Student: The target is a cytosolic protein from Granulibacter bethesdensis.

Target sequence: MHPFRTRPEMSTAPTLLHIISPEDWQNALKEGCYAPPGLEREGFIHLCTPEQLSFVLRLHYPDQDGLLLLSLSADDLSALLRWEVSEPDQPPFPHLYGALRTDHVLSIRPVTPQDRV

Starting minibinder sequence: GKSPEEVERERLRAILREALEEGDPYAEVARALLKVLDAAEDLPPKEKDRLWKELVEEYIEEYFEQ

Structure prediction before any mutation:
């Protein structure tokens, strides 16, 4: 009997990323959520895909170091996630329309020089 | 004297500060980790342990220790 073939679980949910300062991350951990001033002003938190990370770092953080990178699951955030064109000639960027709960962060690491190339 | 944990934190800070002073190619990682070490004292114990294990131990070992 040929067993019904099950595909390996292919994660189709992209990992999404957010750049944050250590100070803001510490405050977010104390509060259980991250709600930066841009959330109130714009209505959403800026995220990016791994493929967009170097572009974001070069455009918005060219002279800032000592940053951390949060990894997030698009599936966990899907109810608040919109993909919107934010930069000319770039694919849409993921925007999170709400505060980020710290228990939705999958992992954290420092931003490295390799991330910027 | 100092607790074993305090001694280890001071050792890790010295490694990271040396990387900054010498202009290590990974200086920005060292700066992020120093800021994390400074901030971790105010966190609940569970979050402090997680942050130390996932962020500090792994990345200091990878980039700054042999």
């Amino acid at each position: 009997m040929h067993p019904f073939r099950t595909r390996p679980e292919m994660s189709t949910a992209p990992t999404l990323l957010h750049i944050i300062s250590p100070e803001d991350w510490q405050n977010a951990l104390k509060e259980g959520c991250y709600a930066p001033p841009g959330l109130e002003r714009e209505g959403f938190i800026h995220l990016c895909t791994p493929e967009q990370l170097s572009f974001v770092l070069r455009l918005h953080y060219p002279d800032q170091d000592g940053l951390l990178l949060l990894s997030l699951s698009a599936d966990d955030l899907s109810a608040l996630l919109r993909w919107e064109v934010s930069e000319p000639d770039q694919p849409p960027f993921p925007h999170l329309y709400g505060a980020l709960r710290t228990d939705h962060v999958l992992s954290i690491r420092p931003v490295t020089p390799q991330d910027r190339v | 004297g100092k607790s074993p944990e305090e001694v280890e934190r001071e050792r890790l800070r010295a490694i990271l500060r040396e990387a900054l002073e010498e202009g290590d190619p990974y200086a920005e990682v060292a700066r992020a980790l120093l800021k994390v070490l400074d901030a971790a004292e105010d966190l609940p114990p569970k979050e402090k342990d997680r942050l130390w294990k996932e962020l500090v131990e792994e990345y200091i070992e990878e980039y700054f220790e042999q």

All structures and effects on binding discussed here are predicted by computation, not measured.

What does K35→R in the binder do in the first round?

Tutor: It is predicted to strengthen binding. K35, in the binder's second helix, only rests against target P22. Arginine keeps that contact, forms a salt bridge with target E23, and hydrogen-bonds to the backbone of target D65 and G66. Its broad guanidinium group probably serves several acceptors at once better than lysine can. Elsewhere, binder D42 loses its salt bridge to target K30, which now meets binder L43. This design becomes the baseline.

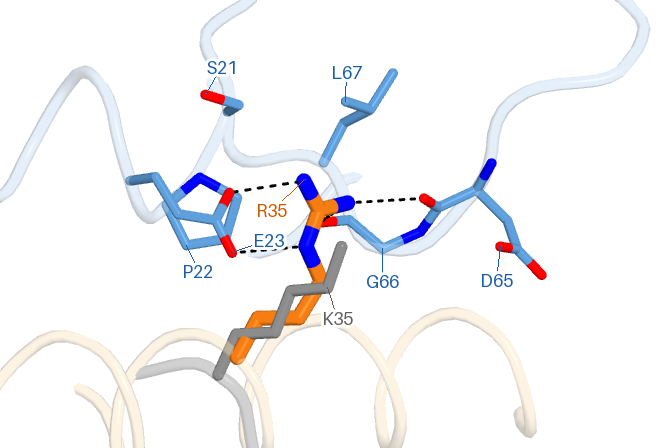
K35→R, with the old side chain in gray, the new one in orange, and target residues including P22, E23, D65 and G66 in blue. These views use one predicted model apiece and draw its polar contacts as dashes; the text goes by what most predictions agree on, which may be fewer bonds.

Student: What about L51→V, in the binder's third helix?

Tutor: Predicted binding is about the same. Leucine only grazes target W25, and the shorter valine has no lasting contact with the target, so there seems to be little to lose. The baseline keeps L51.

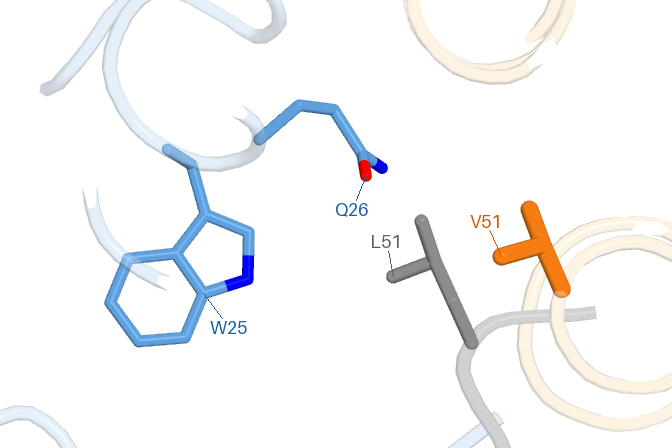
L51→V beside target W25 and Q26.

Student: How does R35→K + D42→E fare?

Tutor: That variant is expected to be a weaker binder. Lysine retains target P22 but gives up the E23 salt bridge and the backbone hydrogen bonds. Binder E42 forms a salt bridge with target K30, where aspartate merely brushed target Q26. Given the first round, losing arginine is the likely cost, and the new bridge does not make up for it. Neither replacement is kept.

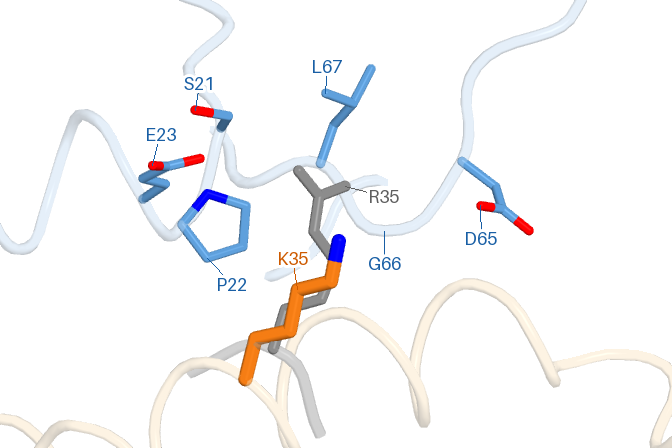
R35→K near target P22, E23, D65 and G66.

Student: And D42→S on its own?

Tutor: It is predicted to leave binding essentially unchanged. At this end of the binder's second helix, a faint contact with target Q26 gives way to an equally faint one with target K30. The negative charge appears dispensable, and the baseline stands.

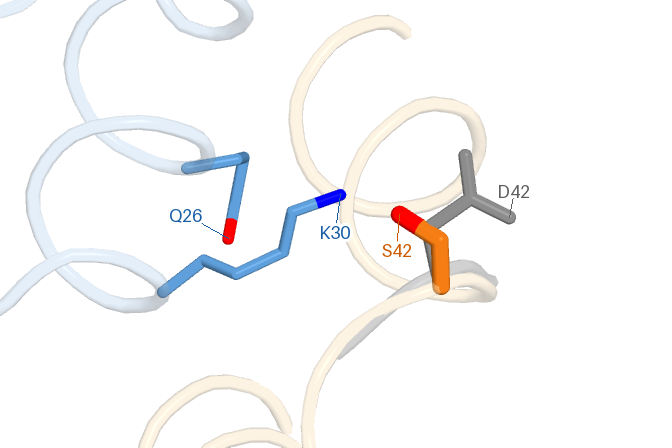
D42→S with target Q26 and K30.

Student: What happens with E28→L + L43→R?

Tutor: The pair is predicted to weaken binding greatly. E28, in the binder's second helix, lies against target D65, T112 and P113 and forms a salt bridge with R116. Binder L43, in a loop, meets target Q26 and K30. The variant has no reliable bound arrangement, so its contacts cannot be read. Arginine might be repelled by target K30, but neither replacement can be singled out, and both are dropped.

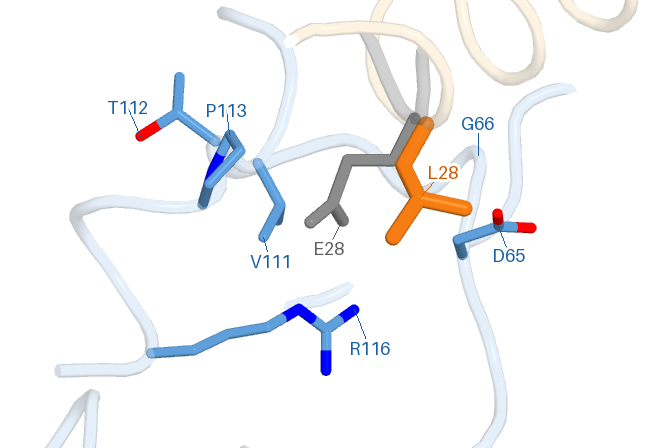
E28→L, with the variant laid onto the baseline's pose, near target D65, T112, P113 and R116.

Student: What comes of E28→D + P44→N?

Tutor: This design is predicted to bind more weakly and is set aside. The shorter aspartate loses the bridge to target R116 and the contacts with T112 and P113, and its negative charge sits close to that of target D65. Binder loop position 44 makes no consistent contact either way. Charge repulsion is a plausible cause, though removing proline could also loosen the loop.

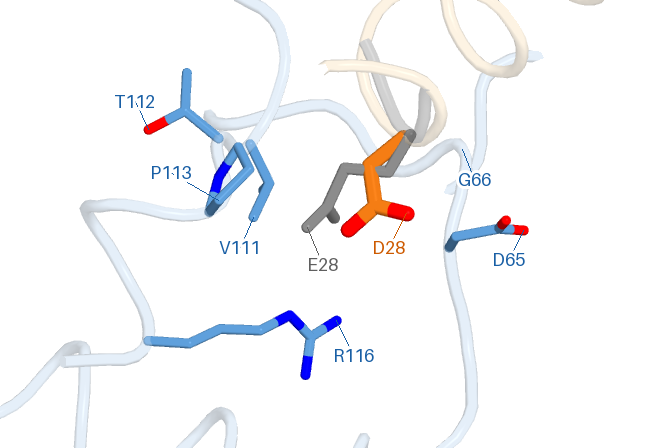
E28→D among target D65, T112, P113 and R116.

Student: How about D42→E + L55→A?

Tutor: A much weaker binder is expected, so the baseline stays. L55, in the binder's third helix, nestles against target L68, R109 and P110, while binder D42 hardly reaches the target. The variant cannot be placed on the target with confidence. Alanine probably leaves a gap in the nonpolar packing, although this round does not separate the two replacements.

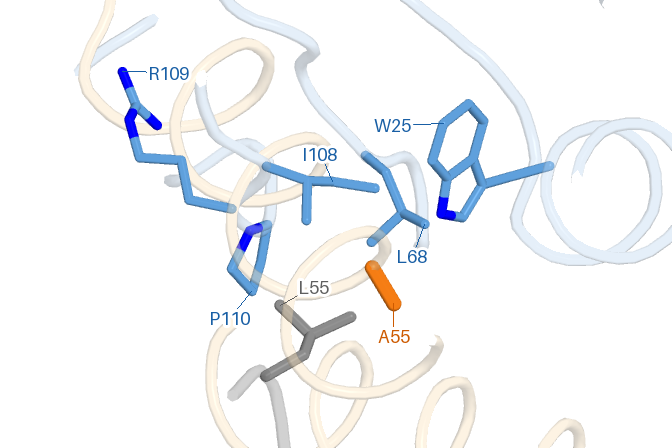
L55→A, with the variant superimposed on the baseline's pose, facing target L68, I108, R109 and P110.

Student: What does Y59→L do?

Tutor: The design is predicted to bind about as tightly as before. Tyrosine, in the binder's third helix, covers target R109 and P110, and leucine keeps only P110. Binder A32 also picks up target P110, while binder L43 loses target Q26 and K30. An aromatic ring seems unnecessary here, but the baseline retains Y59.

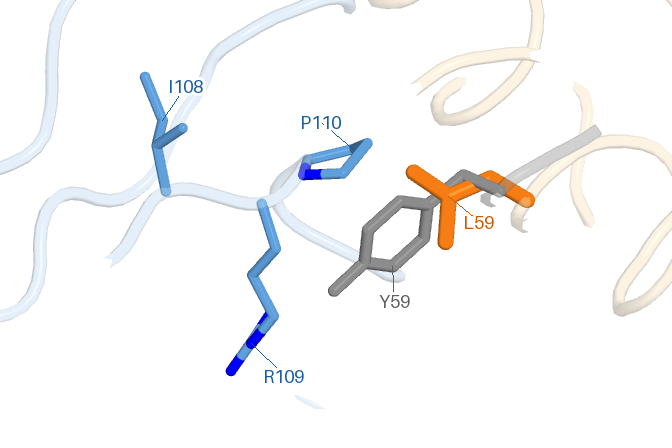
Y59→L next to target I108, R109 and P110.

Student: What is the result of L37→A + E47→L?

Tutor: Together they are predicted to strengthen binding greatly. The contacts do not explain why. Position 37, in the binder's second helix, has no stable target contact as either residue, and position 47, in the third, only skims target L29 before and after. Binder L33 even loses its contact with target P110. A change in how the helices settle is conceivable, but neither replacement can take the credit alone. Both join R35 in the new baseline.

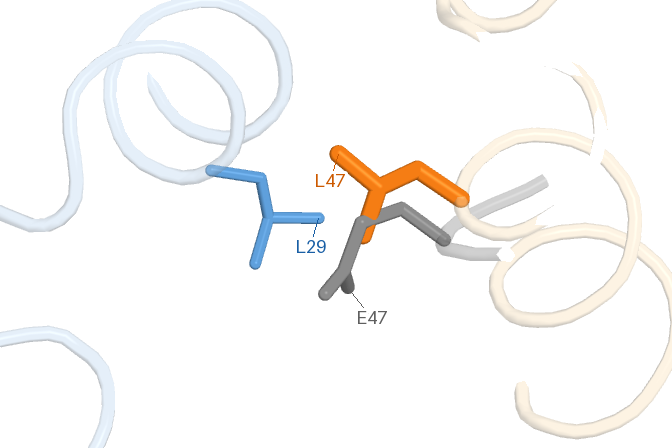
E47→L near target L29.

Student: And Y63→L?

Tutor: It is predicted to weaken binding. Tyrosine, late in the binder's third helix, makes a glancing contact with target T112, and leucine makes none that persists. So small a contact hardly accounts for the result. Y63 stays.

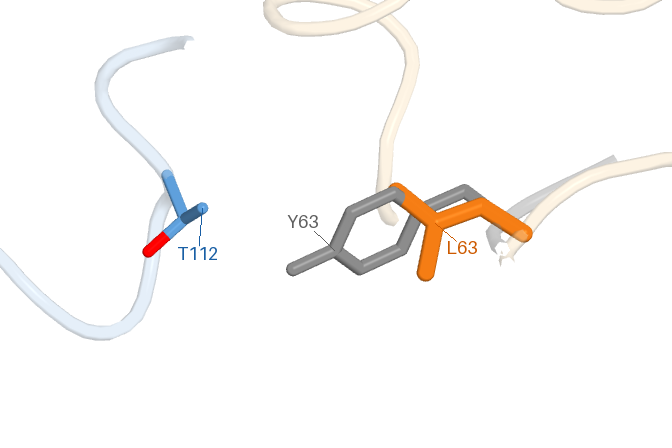
Y63→L with target T112.

Student: How does E28→P turn out?

Tutor: No appreciable change in binding is predicted. Proline still sits against target D65 and P113, but loses T112 and the salt bridge with R116. That suggests the bridge is not essential, and that a compact, uncharged residue can serve here. The baseline keeps E28.

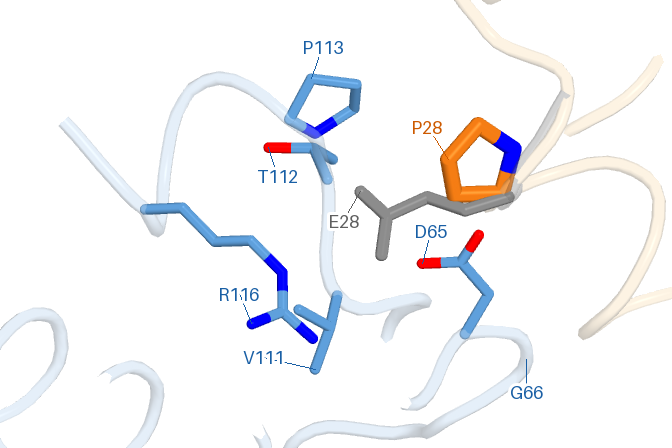
E28→P beside target D65, T112, P113 and R116.

Student: What about V36→K?

Tutor: This variant is predicted to bind far more weakly. V36, in the binder's second helix, fits against target P22 and L68, both nonpolar. With lysine, no dependable complex emerges. A long, charged side chain presumably cannot be buried in that spot, and the replacement is discarded.

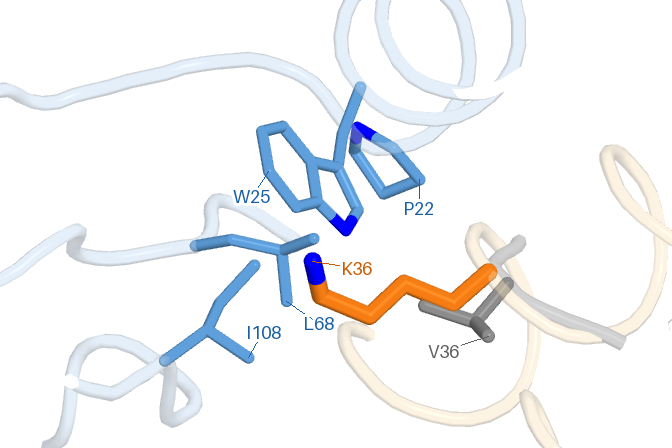
V36→K, with the variant overlaid on the baseline's pose, near target P22, W25, L68 and I108.

Student: What does E28→Y give?

Tutor: It is expected to be a much weaker binder and is not kept. Tyrosine touches target D65 and P113 and loses T112 and R116, just as proline does, so the missing salt bridge is not explanation enough. This time, binder Y26 also loses target P113, and binder V29 loses target T112. The bulky ring may be prying its neighbours away from that stretch of the target.

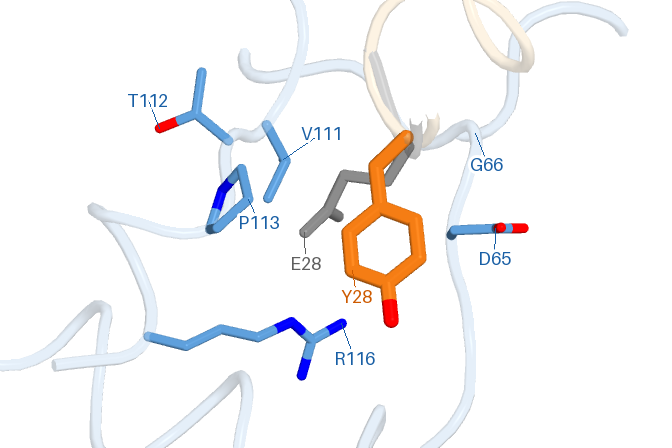
E28→Y among target D65, T112, P113 and R116.

Student: And V36→D?

Tutor: That is predicted to weaken binding severely. Valine's fit against target P22 and L68 is replaced by no trustworthy bound arrangement at all. Since both charges fare badly at this position, the likely problem is taking a charged group out of water and pressing it onto a nonpolar surface. V36 remains.

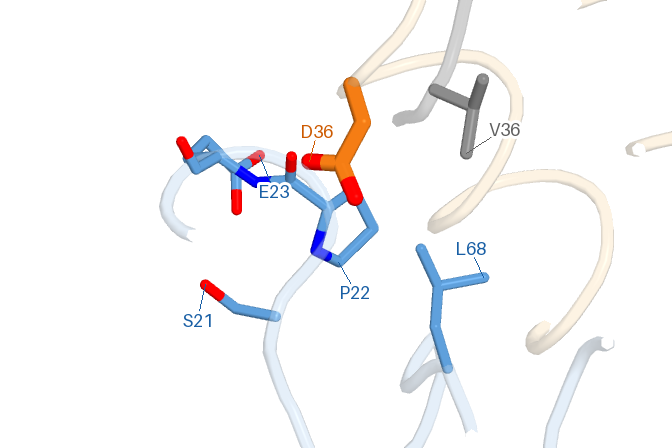
V36→D, with the variant laid onto the baseline's pose, near target P22, E23 and L68.

Student: How does the round with R35→K + Y59→W go?

Tutor: The design is predicted to bind much more weakly. Lysine again keeps target P22 while losing the E23 bridge and the hydrogen bonds to the D65 and G66 backbone. Tryptophan lies on target R109 and P110, as tyrosine does. The visible loss is at binder position 35, but the larger ring may carry a cost of its own. The baseline is unchanged.

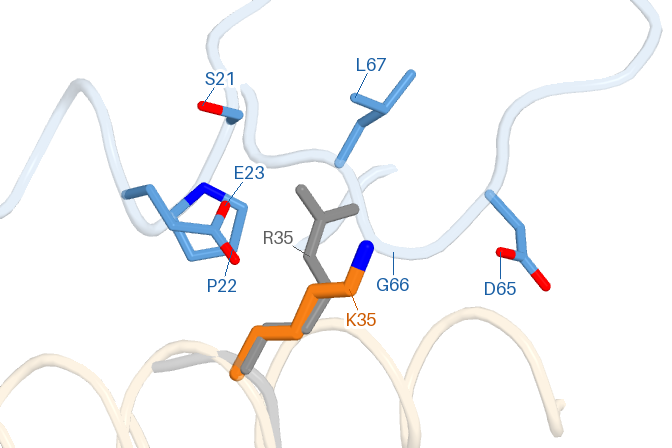
R35→K beside target P22, E23, D65 and G66.

Student: What happens with R31→N + R35→Q?

Tutor: These replacements are predicted to weaken binding sharply. R31, in the binder's second helix, leans on target D65 and G66 and forms a salt bridge with D65. Asparagine keeps G66 but offers D65 a hydrogen bond instead. Glutamine at binder position 35 holds only target P22. The binder shifts on the target, and its E28 loses target T112 and P113. The arginines may jointly anchor the helix to these acidic residues, and both are retained.

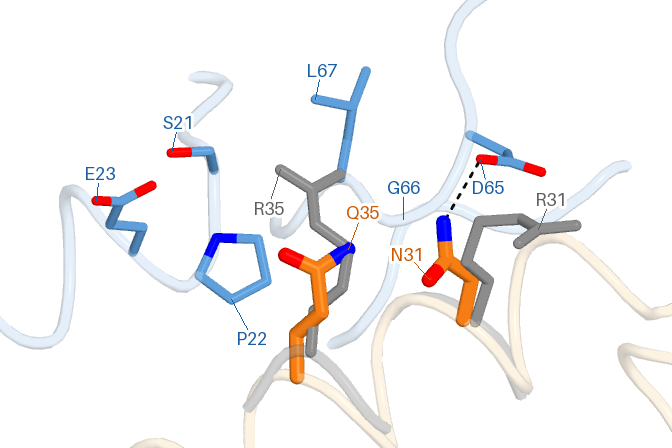
R31→N + R35→Q with target P22, E23, D65 and G66.

Student: What about R31→K + L55→K?

Tutor: A far weaker binder is expected. Despite its positive charge, binder K31 has no sustained contact, so the hold on target D65 and G66 from this position is gone. Binder L55 contacts target L68, I108 and R109 in this baseline, whereas lysine meets only I108. Binder L51 also loses target L29. Either the lost salt bridge or the poorer nonpolar packing could be responsible, and neither replacement carries forward.

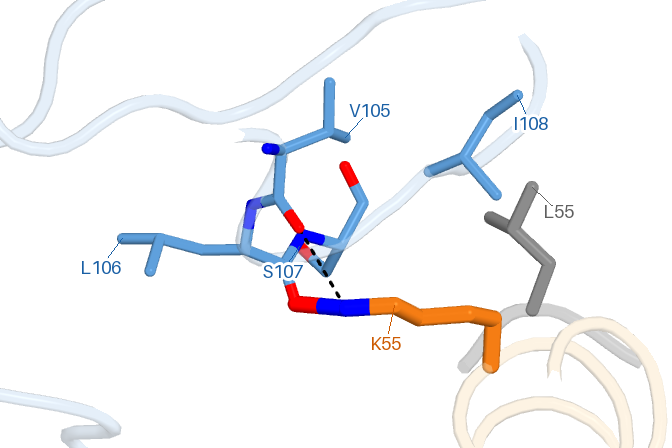
L55→K, with the old binder laid onto the new pose, near target V105, L106, S107 and I108.

Student: What comes of E28→R + A32→E?

Tutor: The pair is predicted to weaken binding greatly, and no convincing placement on the target is found. Arginine would put a positive charge where binder E28 pairs with target R116. Binder A32 sits against target G66, where glutamate would add bulk and a negative charge near target D65. Either could hurt, and the baseline holds.

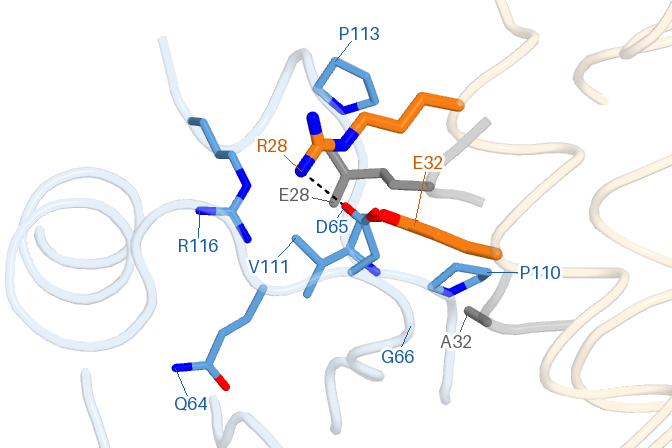
E28→R + A32→E near target D65, G66, P110, P113 and R116.

Student: And L51→D?

Tutor: It is predicted to bind far more weakly. In this baseline, binder L51 rests against target L29, and the aspartate variant has no reliable bound structure. Valine's neutral result on the earlier baseline suggests that a smaller nonpolar residue is easier to accommodate than a charge. L51 is kept.

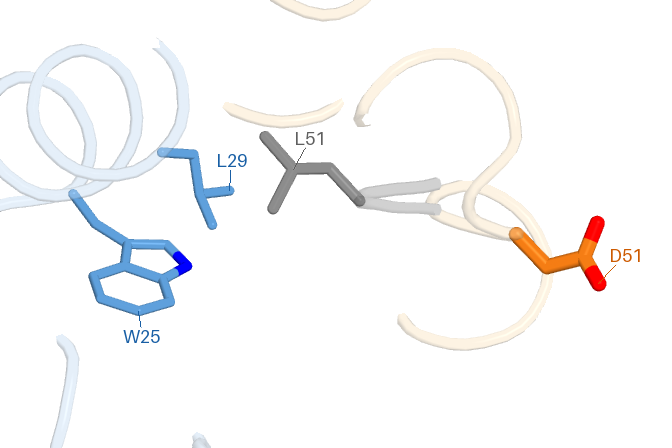
L51→D, with the variant superimposed on the baseline's pose, beside target W25 and L29.

Student: Which design is best overall?

Tutor: It is the one carrying K35→R + L37→A + E47→L. It is predicted to bind far more tightly than the starting design, and its interface is modelled with confidence.

Final sequence: GKSPEEVERERLRAILREALEEGDPYAEVARALLRVADAAEDLPPKLKDRLWKELVEEYIEEYFEQ

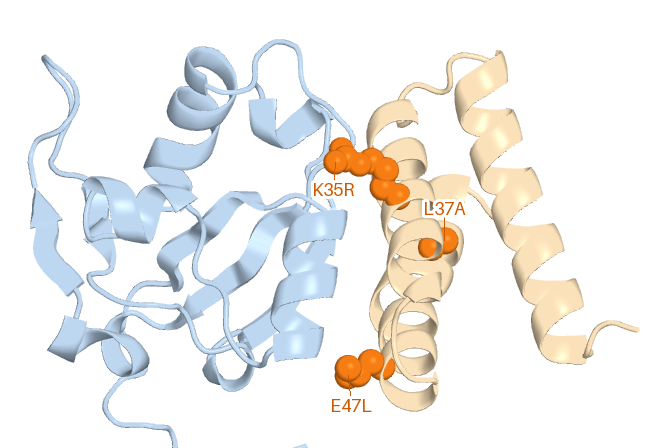
The whole final complex, with the target in pale blue, the binder in pale orange, and the side chains that differ from the start as orange spheres.

Student: So what does this target want from a binder?

Tutor: The predictions favor arginine at binder position 35, where it reaches both target E23 and the backbone of D65 and G66. They also favor keeping binder R31 opposite target D65, though that evidence comes only from paired replacements. Lysine reproduces neither set of contacts.

Beside these polar anchors, they favor nonpolar side chains: binder V36 against target P22 and L68, binder L51 against target L29, and probably binder L55 against target L68 and I108. Binder A37 and L47 are favored as a pair, and Y63 over leucine, for reasons the contacts leave open. Binder position 28 accepts glutamate or proline next to target D65 and P113, position 59 accepts tyrosine or leucine over target P110, and position 42 can do without its charge.

The predictions argue against either charge at binder position 36, aspartate at 51 and a bulky ring at 28. Less certainly, since each comes with another replacement, they also disfavor aspartate, leucine or arginine at 28, glutamate at 32, and a small or charged residue at 55.